A single methionine, exposed on a helix, gives this site its character: a greasy, flexible side chain with acidic residues as close neighbours. Around it lie small and nonpolar helix residues, and beyond them a loop with an arginine and a glycine. The target is the BON domain-containing protein from Actinophytocola xanthii, and the binder is a nanobody, a single antibody domain that reaches its target mainly through three loops, CDR1 to CDR3.

Target sequence: MVDENGGREQREEADMSTAVMGLDEEIRERVERAVAAAAPAEHAVVTASVDRGVVLLVGRVEYHATLPAVERAVRAVPGVVEVRNRIGYLWGDGSGRGA
Starting nanobody, the first parent sequence: QVQLQESGGGLVQAGGSLRLSCAGSGRFSSLYFVAWFRQAPGKEREFVSSIYLTTGITVYRDSVKGRFTIARDNAANAVYLQMNSLKPEDTAVYYCAASESPSTSYYWGQGTQVTVSS

This is the structural model for those sequences.
């Protein structure tokens, strides 16, 4: 058991952290859907993390030309304040392939 | 220095509605996010709902989804919690809490009692 004053401050900090993390998790879920629509999983592995609306994208996509589409899709998600794109690619420009 | 004040609590019949307001004395306009919590007698305080004031993104505890709505006031200096379809289980002291951007400092209100009679 925590003492009355120290326990209250620790619980208040934990409560607020939970409230903020809940909001960022909601944004992260929306971002993941946007990424999946812009870069299907067969051609991309992308992980998103969110801190107070700032989105960090890491991973790789099959083609360089996919990166701008992913970034545009993520920036359009309601709640996104900023996008930091750290996604790499496997194939350079002009190397798109049909099935 | 900055103080949050809840208002709008009271006694209401089950199935009824109440609207709580969270307003700040001083510099409320700089707040980054607001959250509502509640605490019933003998129970731990629990999260109810939160909102990022900059983006309008909201989150709700599962037991209040569809019944409660958190939103900013038209003046952008207050946040409200619209509580509909109230149940006796919603009886608690409701607290608002807020943080300033980019600060990690938190401000808490003193609470407002909500009592839902069956």
């Amino acid at each position: 058991m925590v003492d009355e004053n120290g326990g209250r401050e620790q619980r208040e900090e934990a409560d607020m952290s939970t409230a903020v993390m809940g909001l960022d998790e909601e944004i992260r879920e929306r971002v993941e859907r946007a990424v999946a629509a812009a870069a299907p999983a067969e051609h991309a592995v992308v992980t998103a993390s969110v801190d107070r609306g700032v989105v960090l994208l890491v991973g790789r996509v099959e083609y360089h030309a996919t990166l701008p589409a992913v970034e545009r899709a993520v920036r359009a998600v309601p709640g996104v304040v900023e996008v930091r794109n750290r996604i790499g690619y496997l194939w350079g420009d002009g190397s798109g392939r049909g099935a | 220095q900055v103080q949050l004040q809840e208002s709008g609590g009271g006694l209401v019949q089950a199935g009824g509605s109440l609207r709580l307001s969270c307003a700040g004395s001083g510099r409320f306009s700089s707040l980054y996010f607001v959250a509502w919590f509640r605490q019933a007698p003998g129970k731990e305080r629990e999260f109810v709902s939160s909102i990022y004031l900059t983006t309008g993104i909201t989150v709700y505890r599962d037991s209040v989804k569809g019944r409660f709505t958190i939103a900013r006031d038209n003046a952008a200096n207050a946040v409200y919690l619209q509580m509909n379809s109230l149940k006796p289980e919603d009886t608690a002291v409701y607290y608002c809490a807020a943080s300033e951007s980019p600060s990690t400092s938190y401000y808490w209100g003193q609470g407002t009692q909500v009592t839902v009679s069956s």

Residues are numbered sequentially along each chain, not by an antibody scheme. Every structure and every binding effect here is computed, read from modelled complexes and how favourable their interfaces look; nothing is measured.

In the starting model, the nanobody's Phe33, Phe37, Ala97, Tyr106 and Trp108 all touch the target's Met16. Ser50, Tyr52, Ile57 and Val59 cover the neighbouring helix around the target's Leu23, Tyr32 lies against its Arg52, and Arg45 forms a salt bridge with its Asp15. All mutations below are in the nanobody.

Flag on p.Phe33Tyr/p.Thr54Ser/p.Ser101Gly: possible affinity loss, by prediction, so the parent sequence stays. In the parent, Phe33 in CDR1 rests on the target's Met16 and Val20, while Thr54 in CDR2 and Ser101 in CDR3 have no lasting contact. The variant's placement is too uncertain to read new contacts. Tyrosine's added hydroxyl may suit these nonpolar neighbours poorly, though the three mutations are not separated.

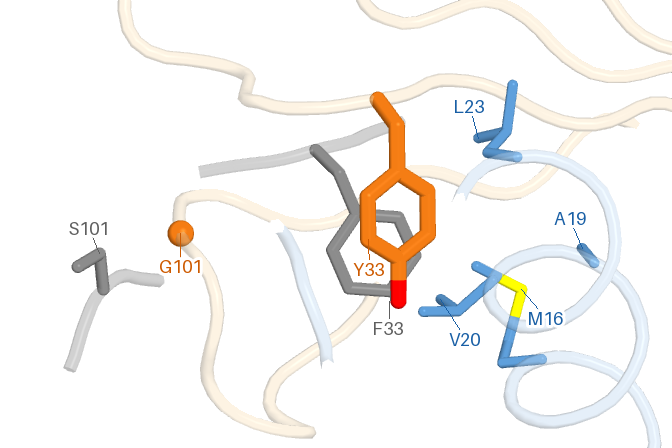
p.Phe33Tyr and p.Ser101Gly near the target's Met16, Ala19, Val20 and Leu23, with old side chains gray, new ones orange and target residues blue. Only one of the repeated predictions is pictured each time, with dashes for its possible hydrogen bonds; the text goes by what most predictions agree on, which may be fewer bonds.

Our model estimates that p.Ala35Met/p.Tyr106Trp diminishes binding, and the parent sequence is kept. Ala35, in CDR1, only grazes the target's Ala19; Tyr106, in CDR3, lies against its Glu13 and Met16. No dependable placement emerges for the variant. Both new side chains are larger, so crowding is a plausible cause, but either mutation could be responsible.

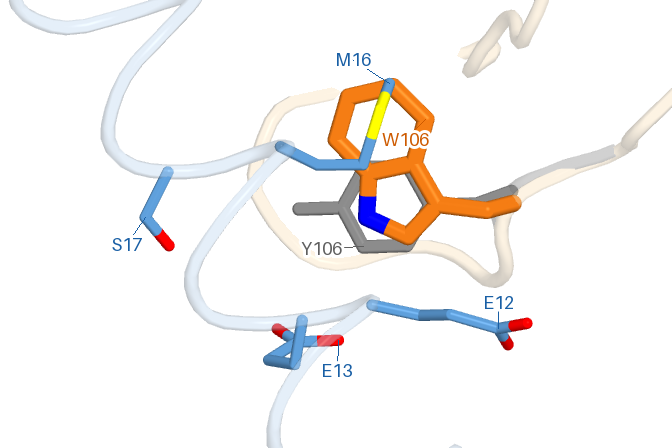
p.Tyr106Trp, laid onto the earlier design's pose, with the target's Glu12, Glu13, Met16 and Ser17.

Under the p.Phe33Tyr/p.Ala97His variant, interaction with the target is predicted to be disfavoured, and the parent sequence does not change. Phe33 again starts on the target's Met16 and Val20, and Ala97, in CDR3, also touches Met16. The variant's own contacts cannot be read with confidence. Both mutations add polarity beside a greasy methionine, which may be the cost, but the pair cannot be split.

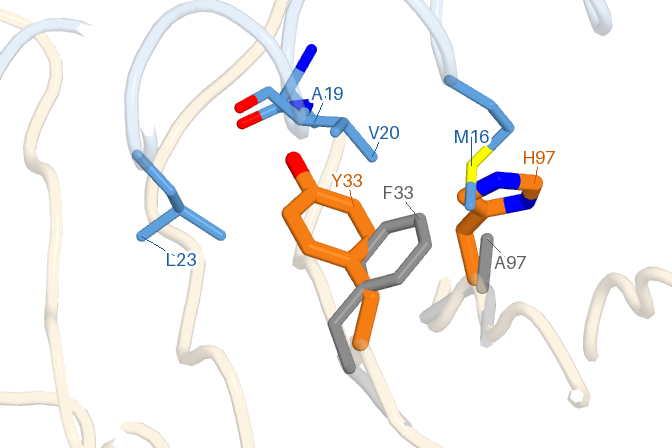
p.Phe33Tyr and p.Ala97His, laid onto the earlier design's pose, with the target's Met16, Ala19, Val20 and Leu23.

Flag on p.Thr55Ser/p.Tyr106His: possible affinity gain, by prediction, and this variant becomes the parent sequence. In CDR2, Thr55 touches the target's Gly79, whereas Ser55 only brushes Pro78 and Gly79. In CDR3, His106 keeps Tyr106's contact with Met16 but drops the one with Glu13. Trp108 gains contact with the target's Asp15, while Ile57 loses Gly79. With contacts mostly shrinking, they do not explain the gain, nor show which mutation matters.

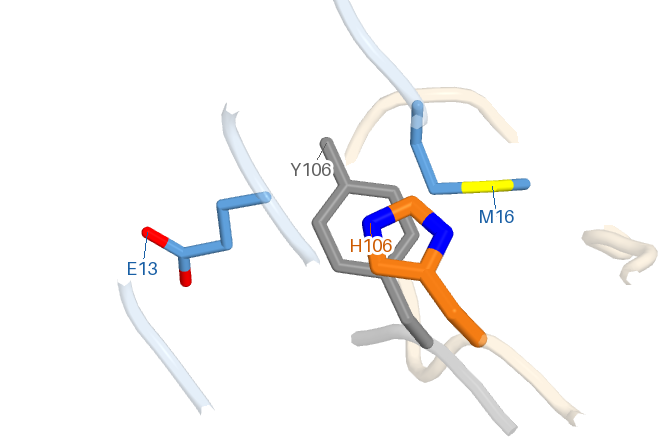
p.Tyr106His with the target's Glu13 and Met16.

Our model estimates that p.Ser50Tyr/p.Ala97Pro strongly diminishes binding, so the parent sequence stays. Ser50, in CDR2, uses its side chain to hydrogen-bond to the backbone of the target's Ala19 and also touches Leu23; Ala97 sits on Met16. The variant has no trustworthy placement. Tyrosine is far bulkier than serine and may not fit so close to the helix, but the proline could contribute too.

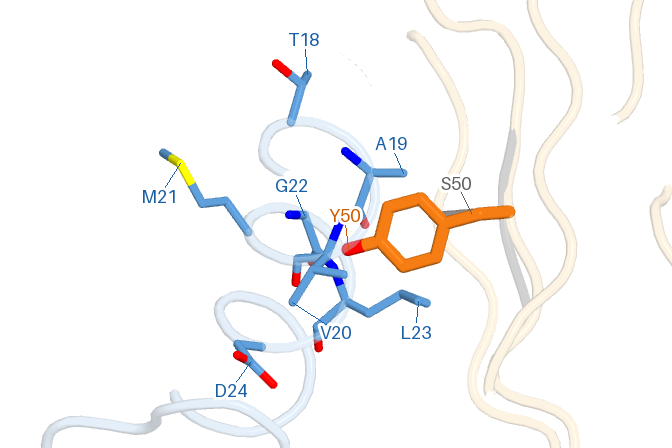
p.Ser50Tyr, laid onto the earlier design's pose, with the target's Thr18, Ala19, Val20, Met21, Gly22, Leu23 and Asp24.

Under the p.Ser55Thr/p.Ser101Gly/p.Thr104Ser variant, interaction with the target is predicted to be disfavoured, and the parent sequence is retained. Thr55 recovers a firmer contact with the target's Gly79. Positions 101 and 104, both in CDR3, have no lasting contact before or after. Nothing in these contacts accounts for the loss, and the three mutations remain entangled.

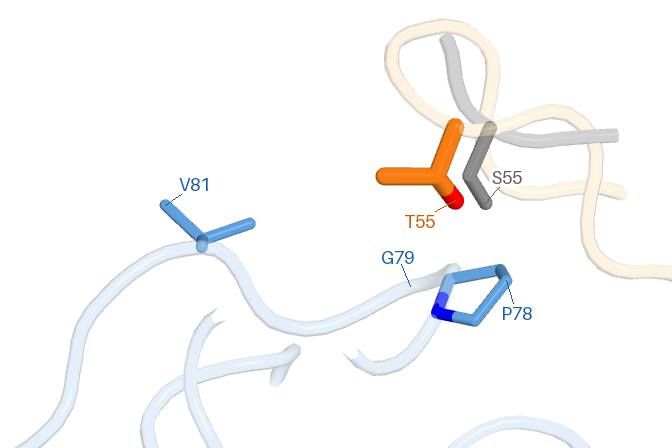
p.Ser55Thr with the target's Pro78, Gly79 and Val81.

Flag on p.Ile57Gln/p.Ala98Met: possible large affinity loss, by prediction, and the parent sequence stands. Ile57, in CDR2, lies against the target's Glu26, Ile27, Arg30 and Pro78, while Ala98, in CDR3, just meets Met16. The variant cannot be placed reliably. Glutamine's polar end is probably a poor substitute for isoleucine beside Ile27 and Pro78, though the larger side chain at 98 may also do harm.

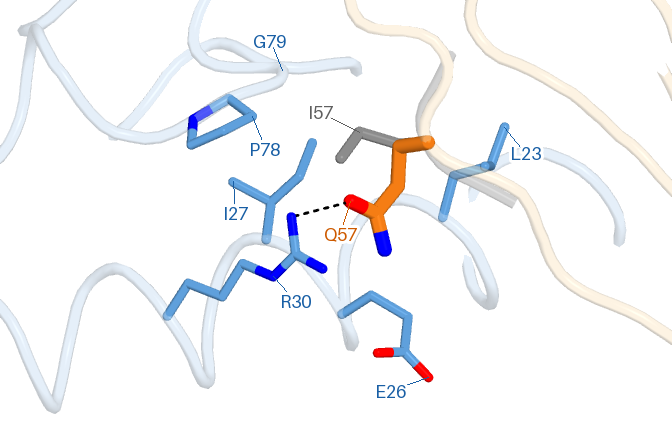
p.Ile57Gln with the target's Leu23, Glu26, Ile27, Arg30, Pro78 and Gly79.

Our model estimates that p.Ile51Lys/p.Ser101Gly/p.Pro102Arg boosts binding, and the variant becomes the parent sequence. In CDR2, residue 51 grazes the target's Leu23 before and after, and residue 101 still has no steady contact. In CDR3, Pro102 rests on the target's Arg52; Arg102 instead hydrogen-bonds to it through the nanobody's backbone, as does neighbouring Ser103. Removing a rigid proline may help the loop do this, but the gain belongs to the trio.

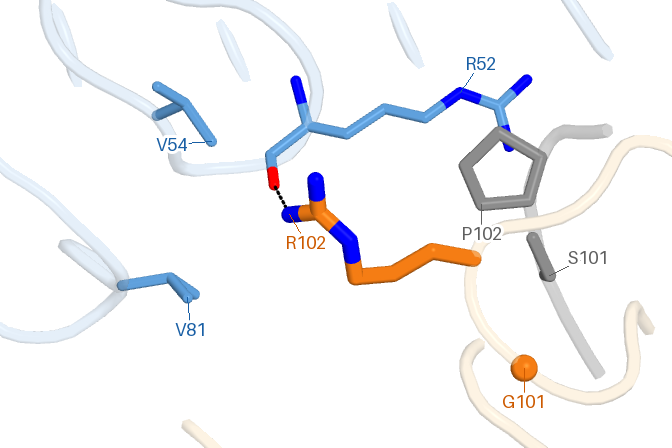
p.Pro102Arg and p.Ser101Gly, with the old binder laid onto the new pose, near the target's Arg52, Val54 and Val81.

Under the p.Tyr52Asn/p.Thr54Pro variant, interaction with the target is predicted to be favoured, and the parent sequence now takes both mutations. Tyr52, in CDR2, touches the target's Leu23 and Ile27 and hydrogen-bonds to Asp24; Asn52 keeps only Leu23. Pro54 gains Gly79. Meanwhile Tyr32 touches Gly53 and Gly79, and its side-chain hydrogen bond moves from the backbone of Arg52 to that of Gly53. Ile57 loses Pro78, and Arg102 loses its backbone bond to Arg52. A smaller residue at 52 may give Tyr32 room to settle, though the two mutations are not tested apart.

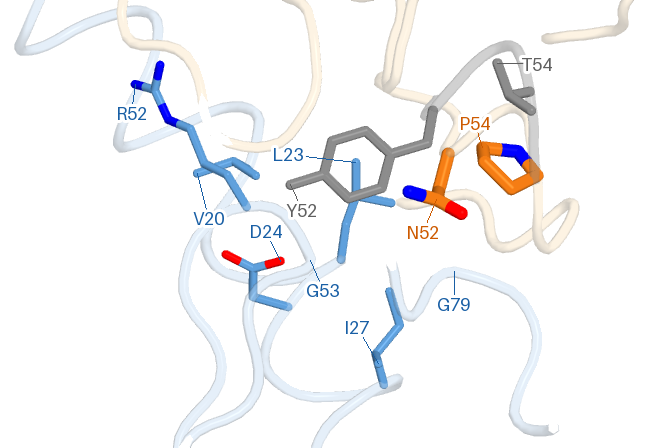
p.Tyr52Asn and p.Thr54Pro with the target's Val20, Leu23, Asp24, Ile27, Arg52, Gly53 and Gly79.

Flag on p.Tyr32Asn/p.Gly101Asn/p.Arg102Lys: possible large affinity loss, by prediction, leaving the parent sequence in place. Tyr32 touches the target's Arg52, Gly53, Gly79 and Val81 and hydrogen-bonds to the backbone of both glycines; Asn32 keeps no steady contact. Arg102 has a salt bridge with Glu82, a backbone-to-backbone bond with Arg52 and contacts with Val54 and Val81; Lys102 merely skims Arg52, as residue 101 does throughout. Phe33 leaves Met16, Ala19 and Leu23 for Arg52. Ser99 and Glu100 pick up contacts with Met16 and Arg52, respectively. Losing the aromatic ring at 32 is a likely contributor, but not an isolated one.

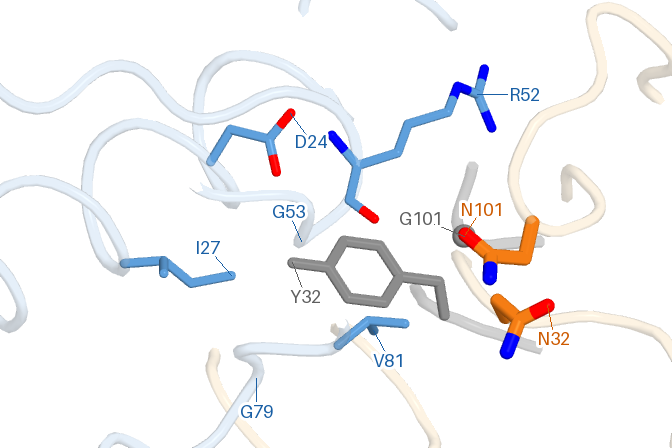
p.Tyr32Asn and p.Gly101Asn with the target's Asp24, Ile27, Arg52, Gly53, Gly79 and Val81.

Our model estimates that p.Ala98Ile diminishes binding, and the parent sequence is unchanged. Ala98 lightly meets the target's Met16; Ile98 has no steady contact. Elsewhere Tyr32 loses Gly53, Phe33 loses Ala19, and Arg102 loses its backbone-to-backbone bond with Arg52. Isoleucine's extra bulk may disturb how CDR3 sits, and here one mutation alone carries the loss.

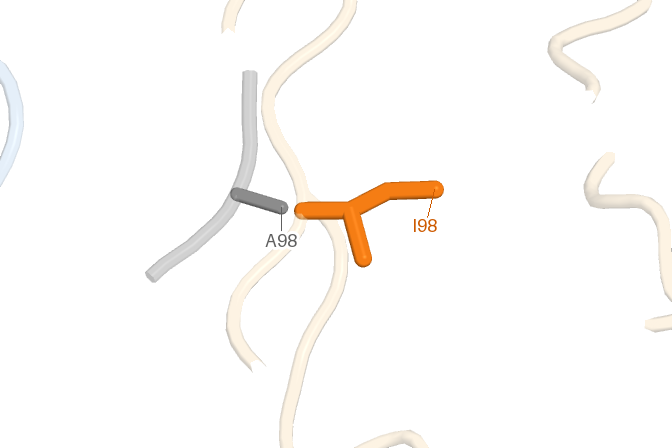
p.Ala98Ile, with no target residue close enough to be drawn.

Under the p.Gly101Arg variant, interaction with the target is predicted to be essentially unaffected, and the parent sequence keeps its glycine. Gly101 skims the target's Arg52, while Arg101 skims Val80 and Val81. Arg102 adds a side-chain hydrogen bond to the backbone of Val81, but Tyr32 loses its contact and hydrogen bond with Gly53, and Phe33 loses Ala19. These gains and losses may roughly cancel.

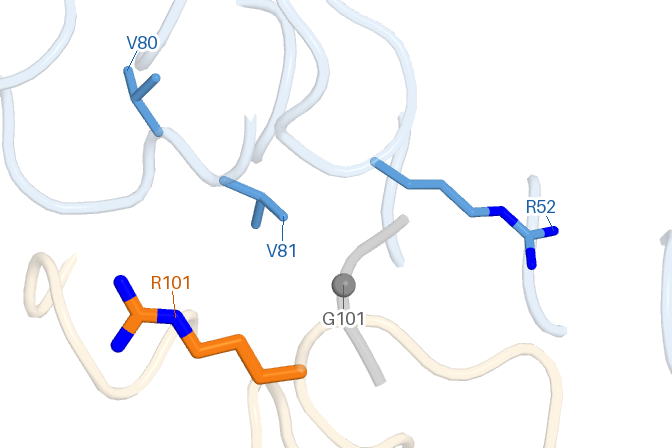
p.Gly101Arg with the target's Arg52, Val80 and Val81.

Flag on p.Ala35Asp/p.Ile57Val: possible large affinity loss, by prediction, so the parent sequence holds. Ala35 makes slight contact with the target's Ala19, and Ile57 covers Leu23, Glu26 and Arg30. The variant yields no placement worth interpreting. A negative charge facing a nonpolar alanine may be costly, and valine is shorter than isoleucine, but the result does not divide the blame.

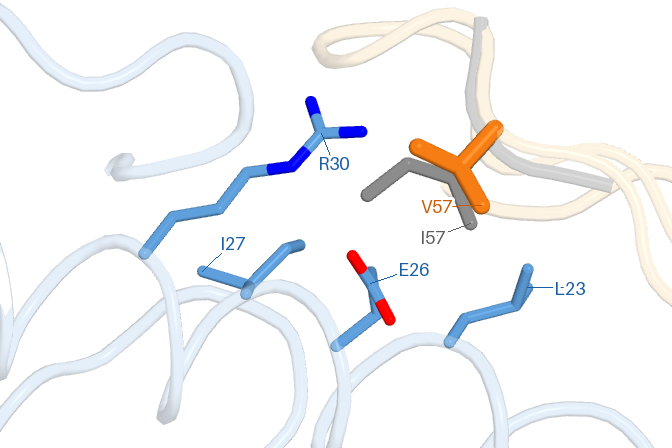
p.Ile57Val, laid onto the earlier design's pose, with the target's Leu23, Glu26, Ile27 and Arg30.

Our model estimates that p.Thr104Arg boosts binding, and arginine enters the parent sequence. Thr104, in CDR3, makes only slight contact with the target's Glu13 and Arg52. Arg104 forms a salt bridge with Asp51 and lies against Arg52, despite the like charge there. Two backbone hydrogen bonds to Arg52, from Arg102 and Ser103, disappear. The attraction between opposite charges at Asp51 probably outweighs these costs.

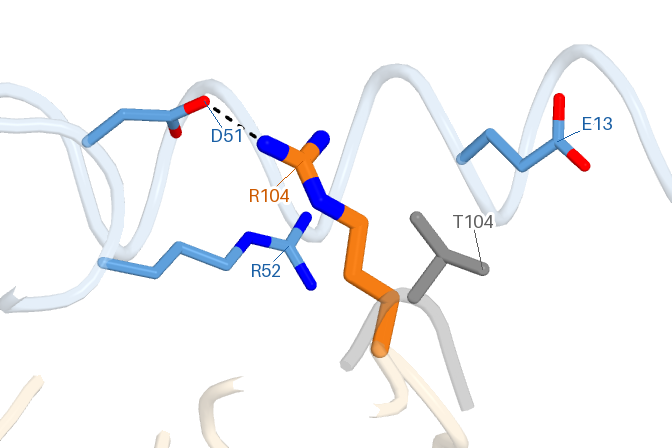
p.Thr104Arg with the target's Glu13, Asp51 and Arg52.

Under the p.Arg102Ile variant, interaction with the target is predicted to be about as good as before, and the parent sequence keeps Arg102. Arginine touches the target's Val81 and has a salt bridge with Glu82; isoleucine retains only Val81. Tyr32 gains Val20 and a hydrogen bond to Asp24 but loses Gly79. The new Tyr32 contacts may compensate for the missing salt bridge.

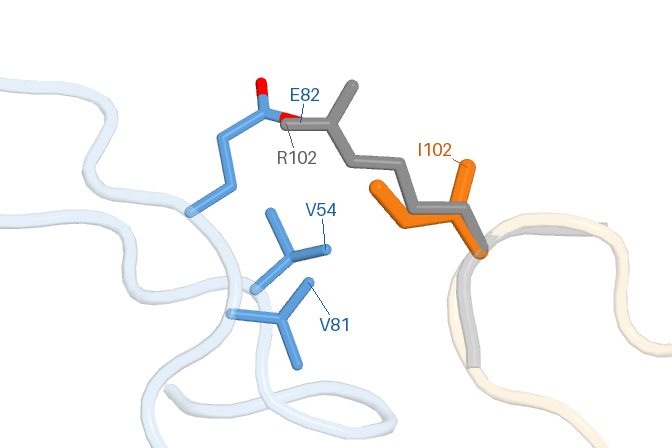
p.Arg102Ile with the target's Val54, Val81 and Glu82.

Flag on p.Tyr32Ala: possible large affinity loss, by prediction, and the parent sequence retains tyrosine. Tyr32 spans the target's Arg52, Gly53, Gly79 and Val81, with hydrogen bonds to the backbone of both glycines. Ala32 has no steady contact at all. Alanine lacks both the ring and the hydroxyl, which plausibly explains the drop, and no other mutation clouds the result.

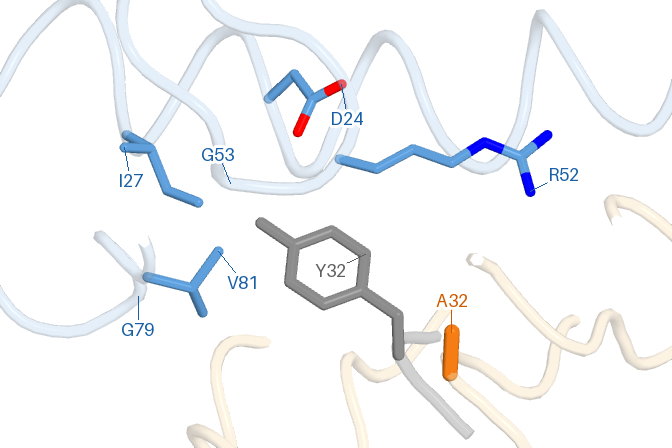
p.Tyr32Ala with the target's Asp24, Ile27, Arg52, Gly53, Gly79 and Val81.

Our model estimates that p.Ala97Tyr/p.Arg104Tyr strongly diminishes binding, and the parent sequence persists. Ala97 lightly touches the target's Met16, and Arg104 has its salt bridge with Asp51 and contact with Arg52. The variant's placement is not dependable. An uncharged tyrosine at 104 cannot replace that salt bridge, though the bulk added at 97 may matter as well.

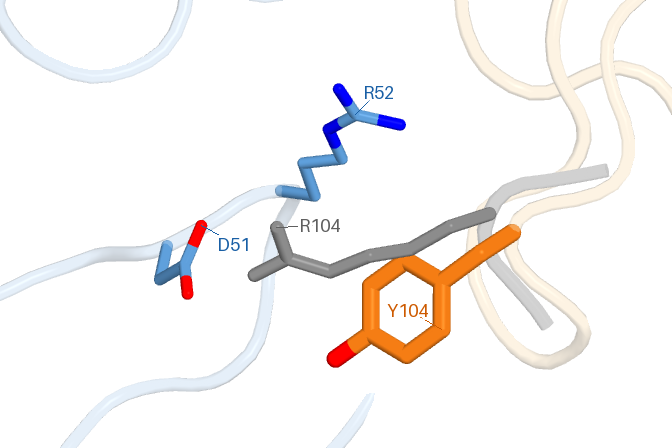
p.Arg104Tyr, laid onto the earlier design's pose, with the target's Asp51 and Arg52.

Under the p.Lys51Ile/p.Arg104Thr/p.His106Tyr variant, interaction with the target is predicted to be strongly disfavoured, and the parent sequence remains. Residue 51 still grazes the target's Leu23. Thr104 loses Asp51 and Arg52 altogether. Tyr106 actually gains: it keeps Glu12 and Met16, adds Glu13, and hydrogen-bonds to Glu13 and Arg52. Ala97 moves onto Met16, while Phe33 loses Ala19. The missing charge at 104 is the likeliest cost, but the three mutations come together.

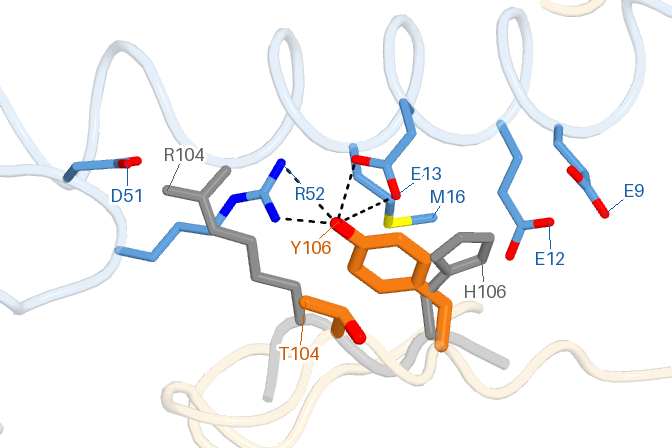
p.His106Tyr and p.Arg104Thr with the target's Glu9, Glu12, Glu13, Met16, Asp51 and Arg52.

Flag on p.Ser50Asn: possible large affinity loss, by prediction, and the parent sequence keeps serine. Asn50 preserves the side-chain hydrogen bond to the backbone of the target's Ala19 and even adds contact with Leu23; the only listed loss is Tyr32's contact with Gly53. The contacts alone do not explain so large a drop. Asparagine's greater size may strain a tight spot.

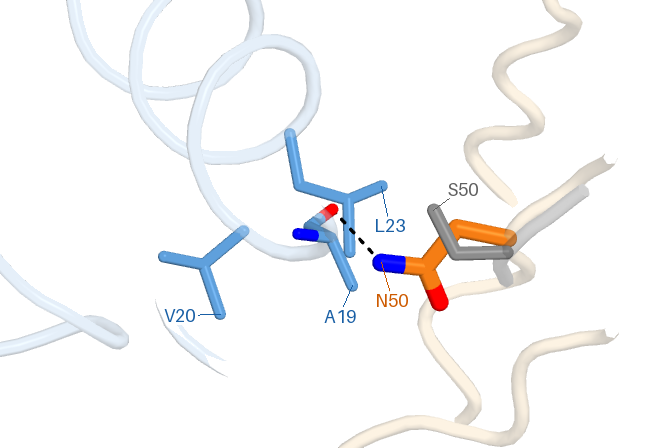
p.Ser50Asn with the target's Ala19, Val20 and Leu23.

The best design overall is the parent sequence that gained Arg104, and it is predicted to bind far better than the starting nanobody. It carries Lys51, Asn52, Pro54, Ser55, Gly101, Arg102, Arg104 and His106.

Final nanobody sequence: QVQLQESGGGLVQAGGSLRLSCAGSGRFSSLYFVAWFRQAPGKEREFVSSKNLPSGITVYRDSVKGRFTIARDNAANAVYLQMNSLKPEDTAVYYCAASEGRSRSHYWGQGTQVTVSS

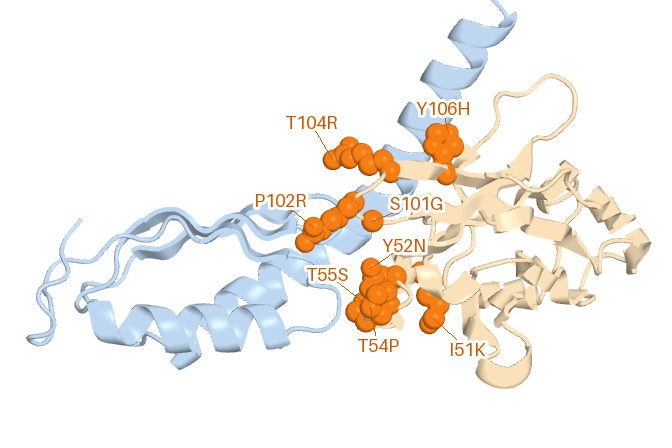
The whole final complex, with the target pale blue, the binder pale orange and the side chains that differ from the start shown as orange spheres.

What this target wants, as far as the predictions favor anything, is a nonpolar centre with well-placed polar contacts at its edge. The clearest demand is at position 32: a tyrosine reaching the target's Arg52, Gly53 and Gly79, since alanine alone costs a great deal. Position 50 favors a small serine beside Ala19, and asparagine alone is heavily penalized. Position 98 favors alanine over isoleucine. Position 104 favors arginine over threonine, with the target's Asp51 as its partner.

Other lessons are softer because mutations travel together. Phe33 and Ile57 appear best left as they are: tyrosine at 33, and glutamine or valine at 57, occur only in losing combinations. The same holds for every replacement of Ala35 and Ala97, so small side chains look safest there. Histidine at 106 and the Asn52/Pro54 pair arrive in favorable combinations, without proof of their separate worth. Positions 101 and 102 look more tolerant, as arginine at 101 or isoleucine at 102 changes little. Phe37, Arg45, Phe47, Val59 and Trp108 also line the modelled interface, but none is varied, so their importance is unknown.

The predictions advise against bulk near Ala19, polarity or charge against the nonpolar helix surface, and the loss of Tyr32 or Arg104. They also caution against counting contacts: several variants gain them and still fare worse.